A tryptophan borne on a loop, alongside a largely helical surface of mixed hydrophobic and charged residues, marked the binding site on the target, a polymerase nucleotidyl transferase domain-containing protein from Cyanobacteriota.

Target sequence: MDGWQRSRMAVWPSGWRSSYEAIEGIDVKTAQPDLEFPLQETLAACKQVLLEHYGDKLKSLILYGSAAKDALTPESDVDLLVLLAPLVNYFQELRTIVDLLYPLQLEASYWLSAKPAAQDEFEQGVSQLYRNIHREGISL

Starting minibinder, 63 residues: SLLYQIKMAAVRIRQYFTAIVHILEETVGKLPRDEVLKIVNDNIEDIEVNSKILKALVKEFLQ

Backbone model:
Amino acid sequence: MDGWQRSRMAVWPSGWRSSYEAIEGIDVKTAQPDLEFPLQETLAACKQVLLEHYGDKLKSLILYGSAAKDALTPESDVDLLVLLAPLVNYFQELRTIVDLLYPLQLEASYWLSAKPAAQDEFEQGVSQLYRNIHREGISL
Amino acid sequence: SLLYQIKMAAVRIRQYFTAIVHILEETVGKLPRDEVLKIVNDNIEDIEVNSKILKALVKEFLQ
């Protein structure tokens, strides 16, 4: 009765494999997306928009929460941590990220919940959230 | 279309609500209360503006 195992797993055959990446104390897996193709495209567009604006200040874009644990529901947010060096004004960068992602949010199937984080605070794991992301997050 | 404009306003409102929660989670007890309150109030004002726009758009859409 093994015929029910096949084809239901429409995995991406692209050969995407996670690699372990450690950059200055950032200990987060590189993406191996088991994600739906439309979400993968949305996340790639998010990274492109953020890279265009921040350049070298963008140290990583990290997927966390239910999407990183393959536990998305229709009501789930797609949680993104925008790792910056430096992060000078939290309010300013949060507003900038919100405005940059607005066009993508209009076309996305999931809610994009993105916020900035200072690289040094993330590396130090100053909060339980950051420690959870070190464990479970996926660098995009 | 009017429906797309309704979506645009609704998405803005939700973005500002999300931002308020992020601001409070990150900054309460770390930054001066008046600075945090000012930024939260700016987001609330943006919600109010977009809510008025949404109300007008919905009225037009239902005509």

All structures, and all verdicts on whether a swap strengthened, weakened or maintained binding, were computed rather than measured. Each mutant was made from, and compared with, the parent sequence, meaning the best binder up to that point.

## Arg12Trp

Arg12, on the binder's first helix, formed a salt bridge with target Asp99 and lay against Tyr102. With tryptophan in its place, predicted affinity fell sharply. The mutant could not be placed reliably on the target, but loss of the charge pair was a plausible cause.

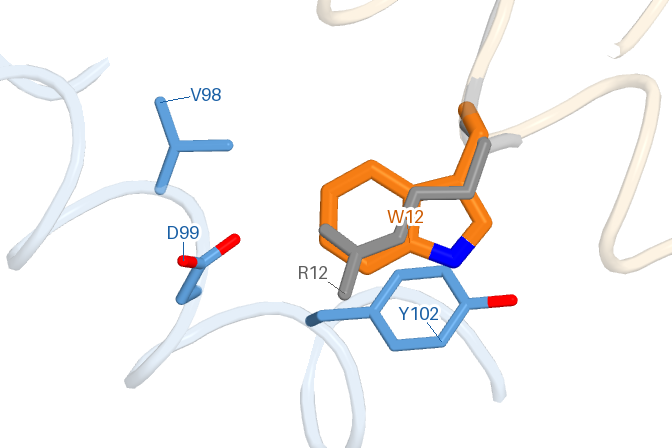
Arg12Trp overlaid on the parent pose, with the old side chain gray, the new one orange, and target Val98, Asp99 and Tyr102 blue. Only one of the repeated predictions is pictured each time, with dashes for its possible hydrogen bonds; the text goes by what most predictions agree on, which may be fewer bonds.

## Thr18Tyr

Thr18 of the first helix only grazed target Trp111 and Ser113. Swapping it for tyrosine greatly reduced predicted binding. No dependable complex emerged, perhaps because the ring needed more room than this position offered.

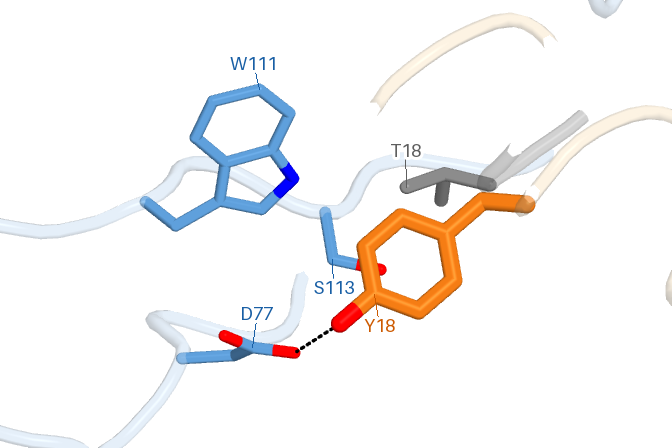
Thr18Tyr with target Asp77, Trp111 and Ser113.

## Arg12Ile

Isoleucine replaced the binder arginine that met target Asp99 and Tyr102. Predicted affinity was far lower, and the binding geometry was uncertain. Like tryptophan, the smaller isoleucine could not pair with aspartate, which suggested that missing charge mattered more than size.

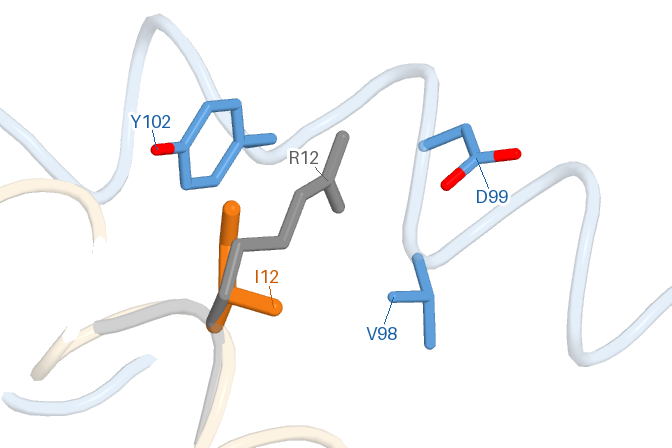
Arg12Ile overlaid on the parent pose, near target Val98, Asp99 and Tyr102.

## Glu26Asp

Glu26, late in the first helix, rested on target Tyr90 close to the like charge of Glu121. On shortening it to aspartate, predicted affinity increased, and this mutant became the parent sequence.

Asp26 stayed against Tyr90, added a hydrogen bond to it, and met target Lys115 in a salt bridge. Binder His22 gained a backbone hydrogen bond to Tyr90, binder Thr27 touched the same residue, and binder Lys30 paired with Glu121, although binder Tyr16 lost its hold on target Arg95. The shorter acid probably exchanged a repulsion for an attraction.

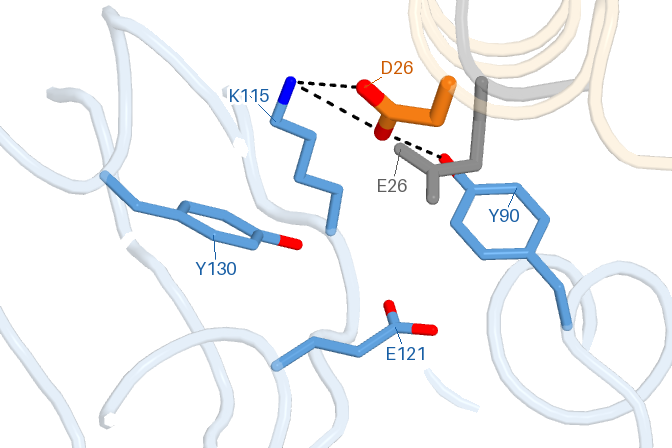
Glu26Asp among target Tyr90, Lys115, Glu121 and Tyr130.

## His22Trp

Besides its backbone bond to target Tyr90, His22 of the first helix hydrogen-bonded to Ser113 and contacted Leu94 and Lys115. A tryptophan here brought a large decrease in predicted affinity. Its contacts could not be assigned, but the larger ring may have fitted poorly between the target's helix and strand, disrupting the Ser113 bond.

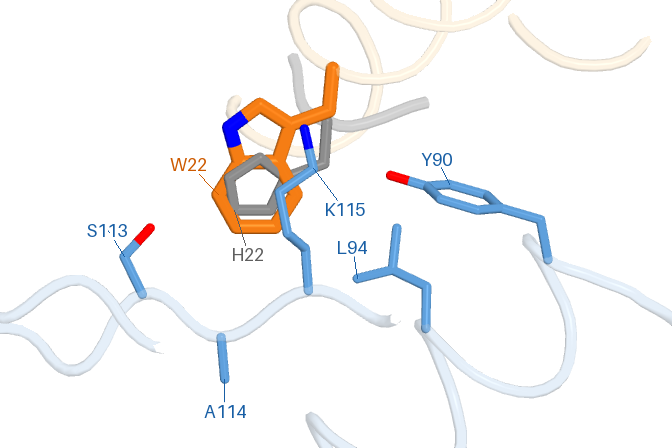
His22Trp with target Tyr90, Leu94, Ser113 and Lys115.

## Lys7Leu

Lys7, early in the first helix, leaned on target Leu106 and hydrogen-bonded to its backbone. Predicted binding was much reduced by the swap to leucine, and no trustworthy arrangement was found. Leucine could offer nonpolar contact but no side-chain hydrogen bond, which may explain the loss.

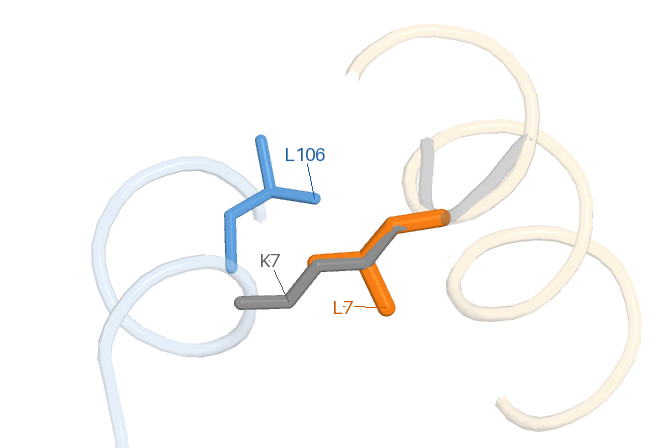
Lys7Leu overlaid on the parent pose beside target Leu106.

## Gln15Ile

Midway along the first helix, Gln15 sat among target Val98, Tyr102 and Trp111 and hydrogen-bonded to the Val98 backbone. When it became isoleucine, predicted affinity fell steeply. The complex was poorly defined; presumably this position needed an amide able to reach the backbone despite its hydrophobic surroundings.

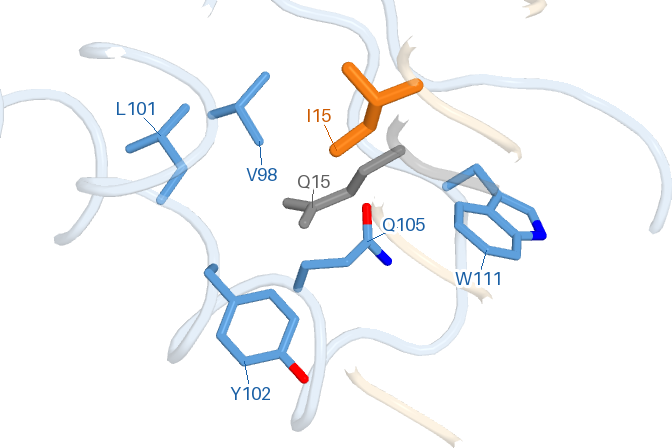
Gln15Ile with target Val98, Tyr102, Gln105 and Trp111.

## Glu35Ile

Glu35, on the binder's second helix, touched target Phe91 and was swapped for isoleucine. The mutant had much lower predicted affinity and no well-supported position on the target. The original contact did not explain this, since isoleucine ordinarily suits an aromatic neighbor.

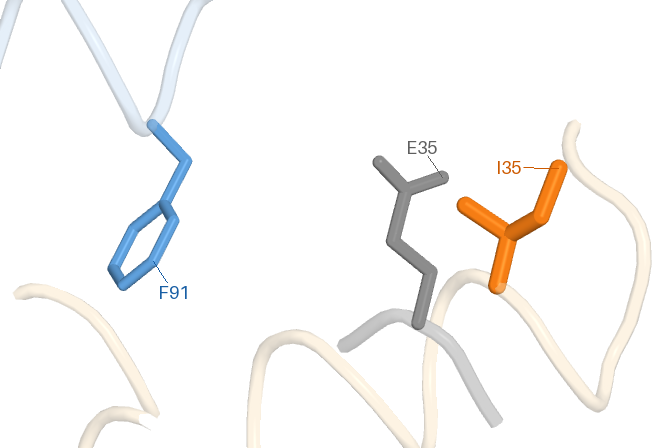
Glu35Ile beside target Phe91.

## Arg14Met

Arg14 of the first helix formed a salt bridge with target Asp77 and lay along Trp111. Methionine left predicted binding essentially unchanged, and the swap was not carried forward. Met14 kept the Trp111 contact without the salt bridge, while binder Tyr16 again touched target Arg95. This charge pair apparently contributed little, or its loss was offset.

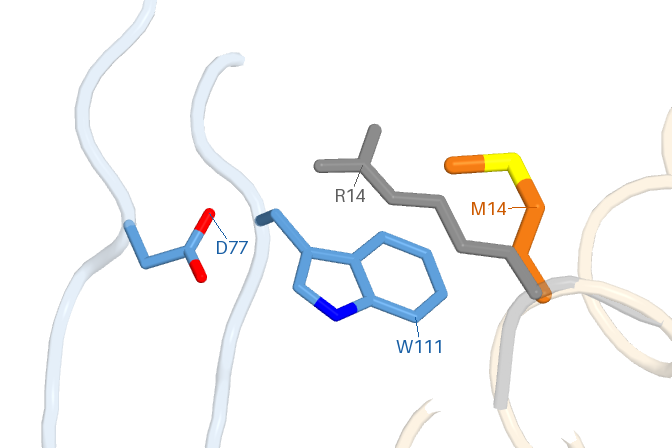
Arg14Met with target Asp77 and Trp111.

## Ile23Tyr

Tyrosine was substituted for Ile23, a first-helix residue nestled against target Phe91 and Leu94. Predicted affinity decreased greatly. The model gave no firm placement, though a bulky ring with a polar tip may have crowded this hydrophobic contact.

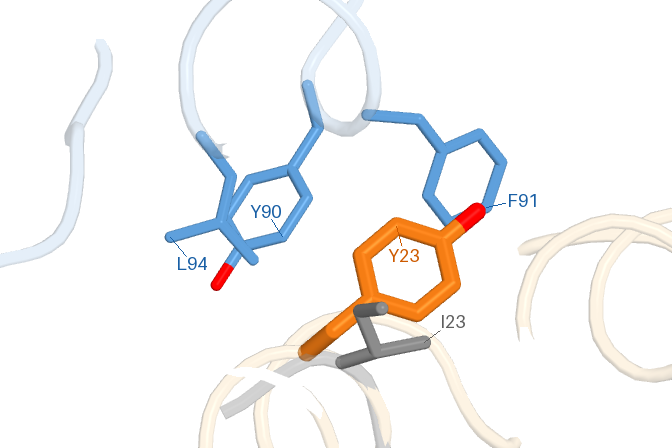
Ile23Tyr overlaid on the parent pose, near target Tyr90, Phe91 and Leu94.

## Met8Tyr

Met8 of the first helix contacted target Leu106 and made a backbone hydrogen bond to Tyr102. With tyrosine there, predicted binding was strongly reduced. Tyr8 retained both interactions and also pressed against Tyr102, so the contacts did not account for the result.

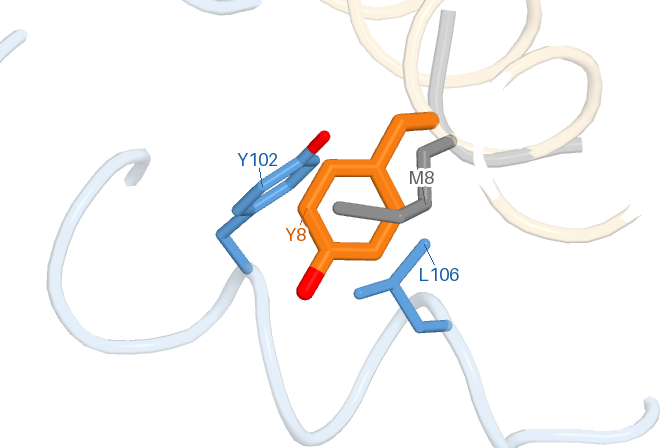
Met8Tyr with target Tyr102 and Leu106.

## His22Glu

Glutamate took the place of the binder histidine that engaged target Tyr90, Leu94, Ser113 and Lys115. Predicted affinity fell far below that of the parent sequence, and the interface was left unresolved despite the nearby lysine. Together with the tryptophan mutant, this suggested a need for histidine's compact, hydrogen-bonding ring.

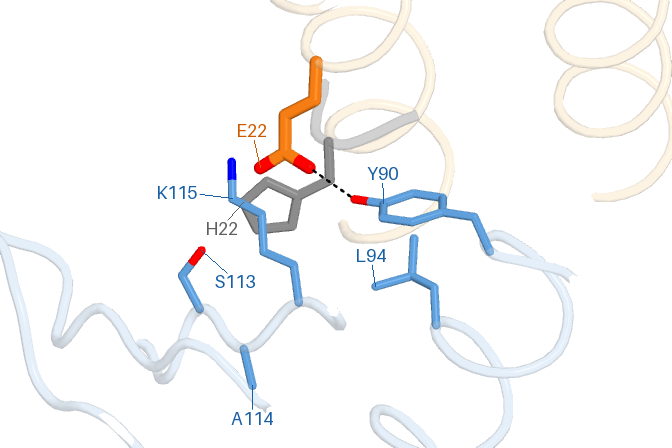
His22Glu among target Tyr90, Leu94, Ser113 and Lys115.

## Arg12Tyr

Binder Arg12, the partner of target Asp99 and Tyr102, was changed to tyrosine. A large reduction in predicted binding followed, with no credible bound structure. Tryptophan, isoleucine and tyrosine all lacked a positive charge, pointing to the Asp99 salt bridge as the likely common loss.

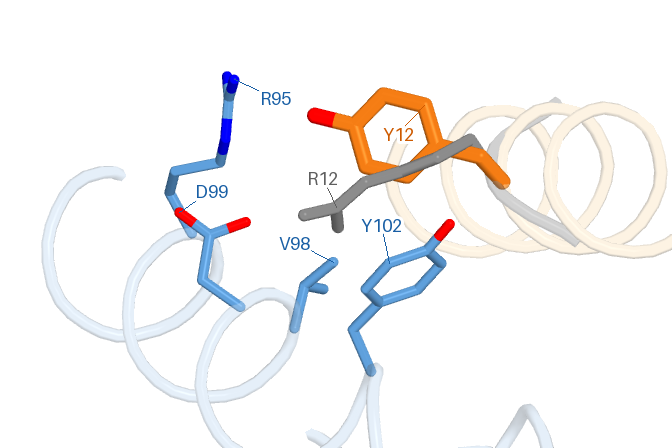
Arg12Tyr overlaid on the parent pose, with target Arg95, Val98, Asp99 and Tyr102.

## Met8Glu

This swap put glutamate at binder Met8, next to target Tyr102 and Leu106. Predicted affinity stayed about level, and the parent sequence was retained. Glu8 preserved the backbone hydrogen bond and the Leu106 contact. The position seemed to accept a flexible chain, charged or not, more readily than tyrosine's ring.

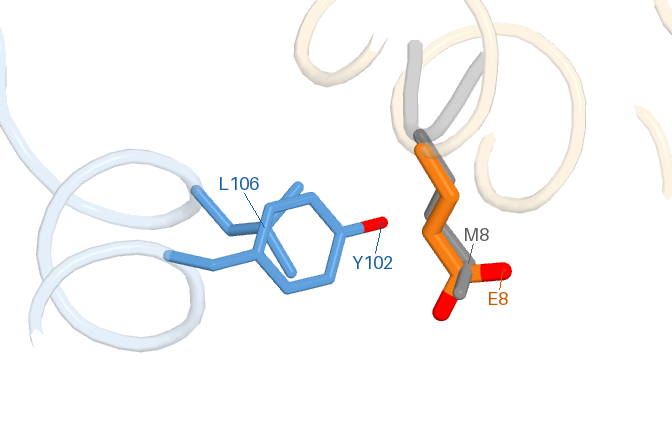
Met8Glu beside target Tyr102 and Leu106.

## Ile39Trp

Ile39 of the second helix bordered target Phe91. Predicted binding was improved by tryptophan, and the swap joined Glu26Asp in the parent sequence. Trp39 covered both Phe91 and Gln92, while binder Tyr16 and Ala19 came against target Arg95 and Leu94, respectively. The broad ring probably buried more of the target helix.

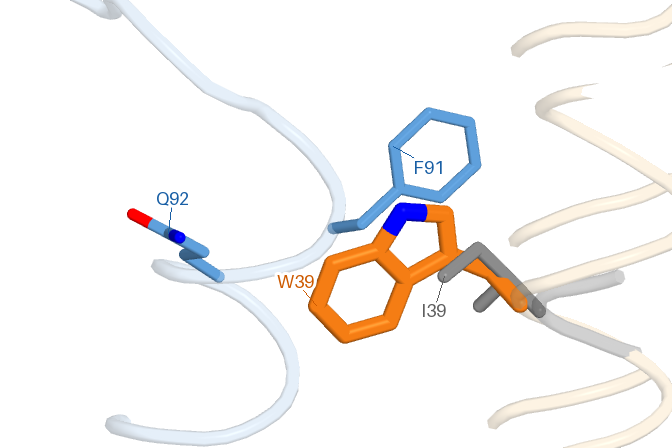
Ile39Trp with target Phe91 and Gln92.

## Ala19Met

Ala19, on the first helix, touched only target Leu94. Lengthening it to methionine made predicted affinity rise, and the swap was kept. Met19 reached Leu94, Arg95 and Val98, although binder Tyr16 lost contact with Arg95. The flexible, nonpolar chain likely filled space that alanine had left empty.

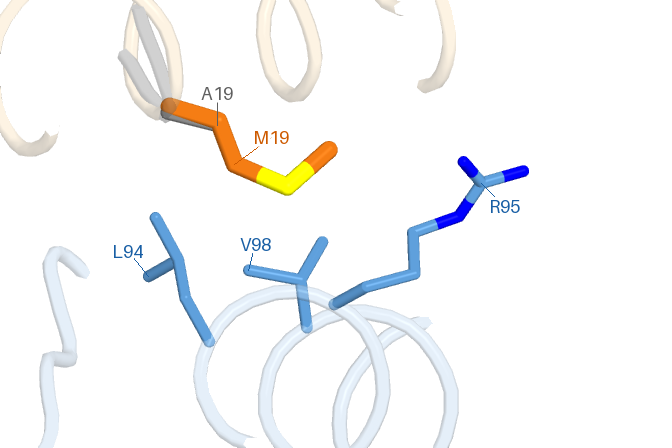
Ala19Met with target Leu94, Arg95 and Val98.

## Preferences of the target

The best design was Glu26Asp + Ile39Trp + Ala19Met, whose predicted affinity was far higher than that of the starting binder and whose interface was modelled with confidence.

Final sequence: SLLYQIKMAAVRIRQYFTMIVHILEDTVGKLPRDEVLKWVNDNIEDIEVNSKILKALVKEFLQ

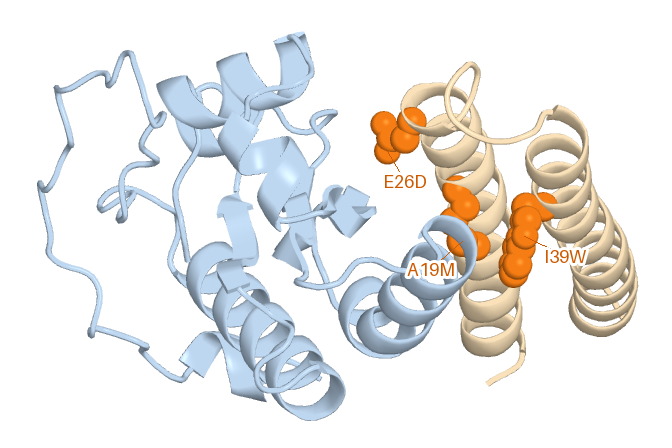
The final complex, with the target pale blue, the binder pale orange, and the side chains from Glu26Asp + Ile39Trp + Ala19Met as orange spheres.

The predictions favored a binder whose first helix carried most of the interface through well-matched polar side chains: Lys7 and Gln15 bonding to the target backbone, Arg12 pairing with target Asp99, His22 bonding to target Ser113, and a short acid at position 26 meeting target Tyr90 and Lys115. They also favored nonpolar cover over target Phe91, Leu94 and Val98, supplied by the binder's flexible Met19, compact Ile23 and, from the second helix, broad Trp39. Glutamate was preferred to isoleucine at binder position 35 for reasons that remained unclear.

The models tolerated methionine at binder position 14 and glutamate at position 8. They weighed against tyrosine at positions 8, 18 and 23, tryptophan or glutamate at 22, and hydrophobic replacements for the polar side chains at 7, 12 and 15.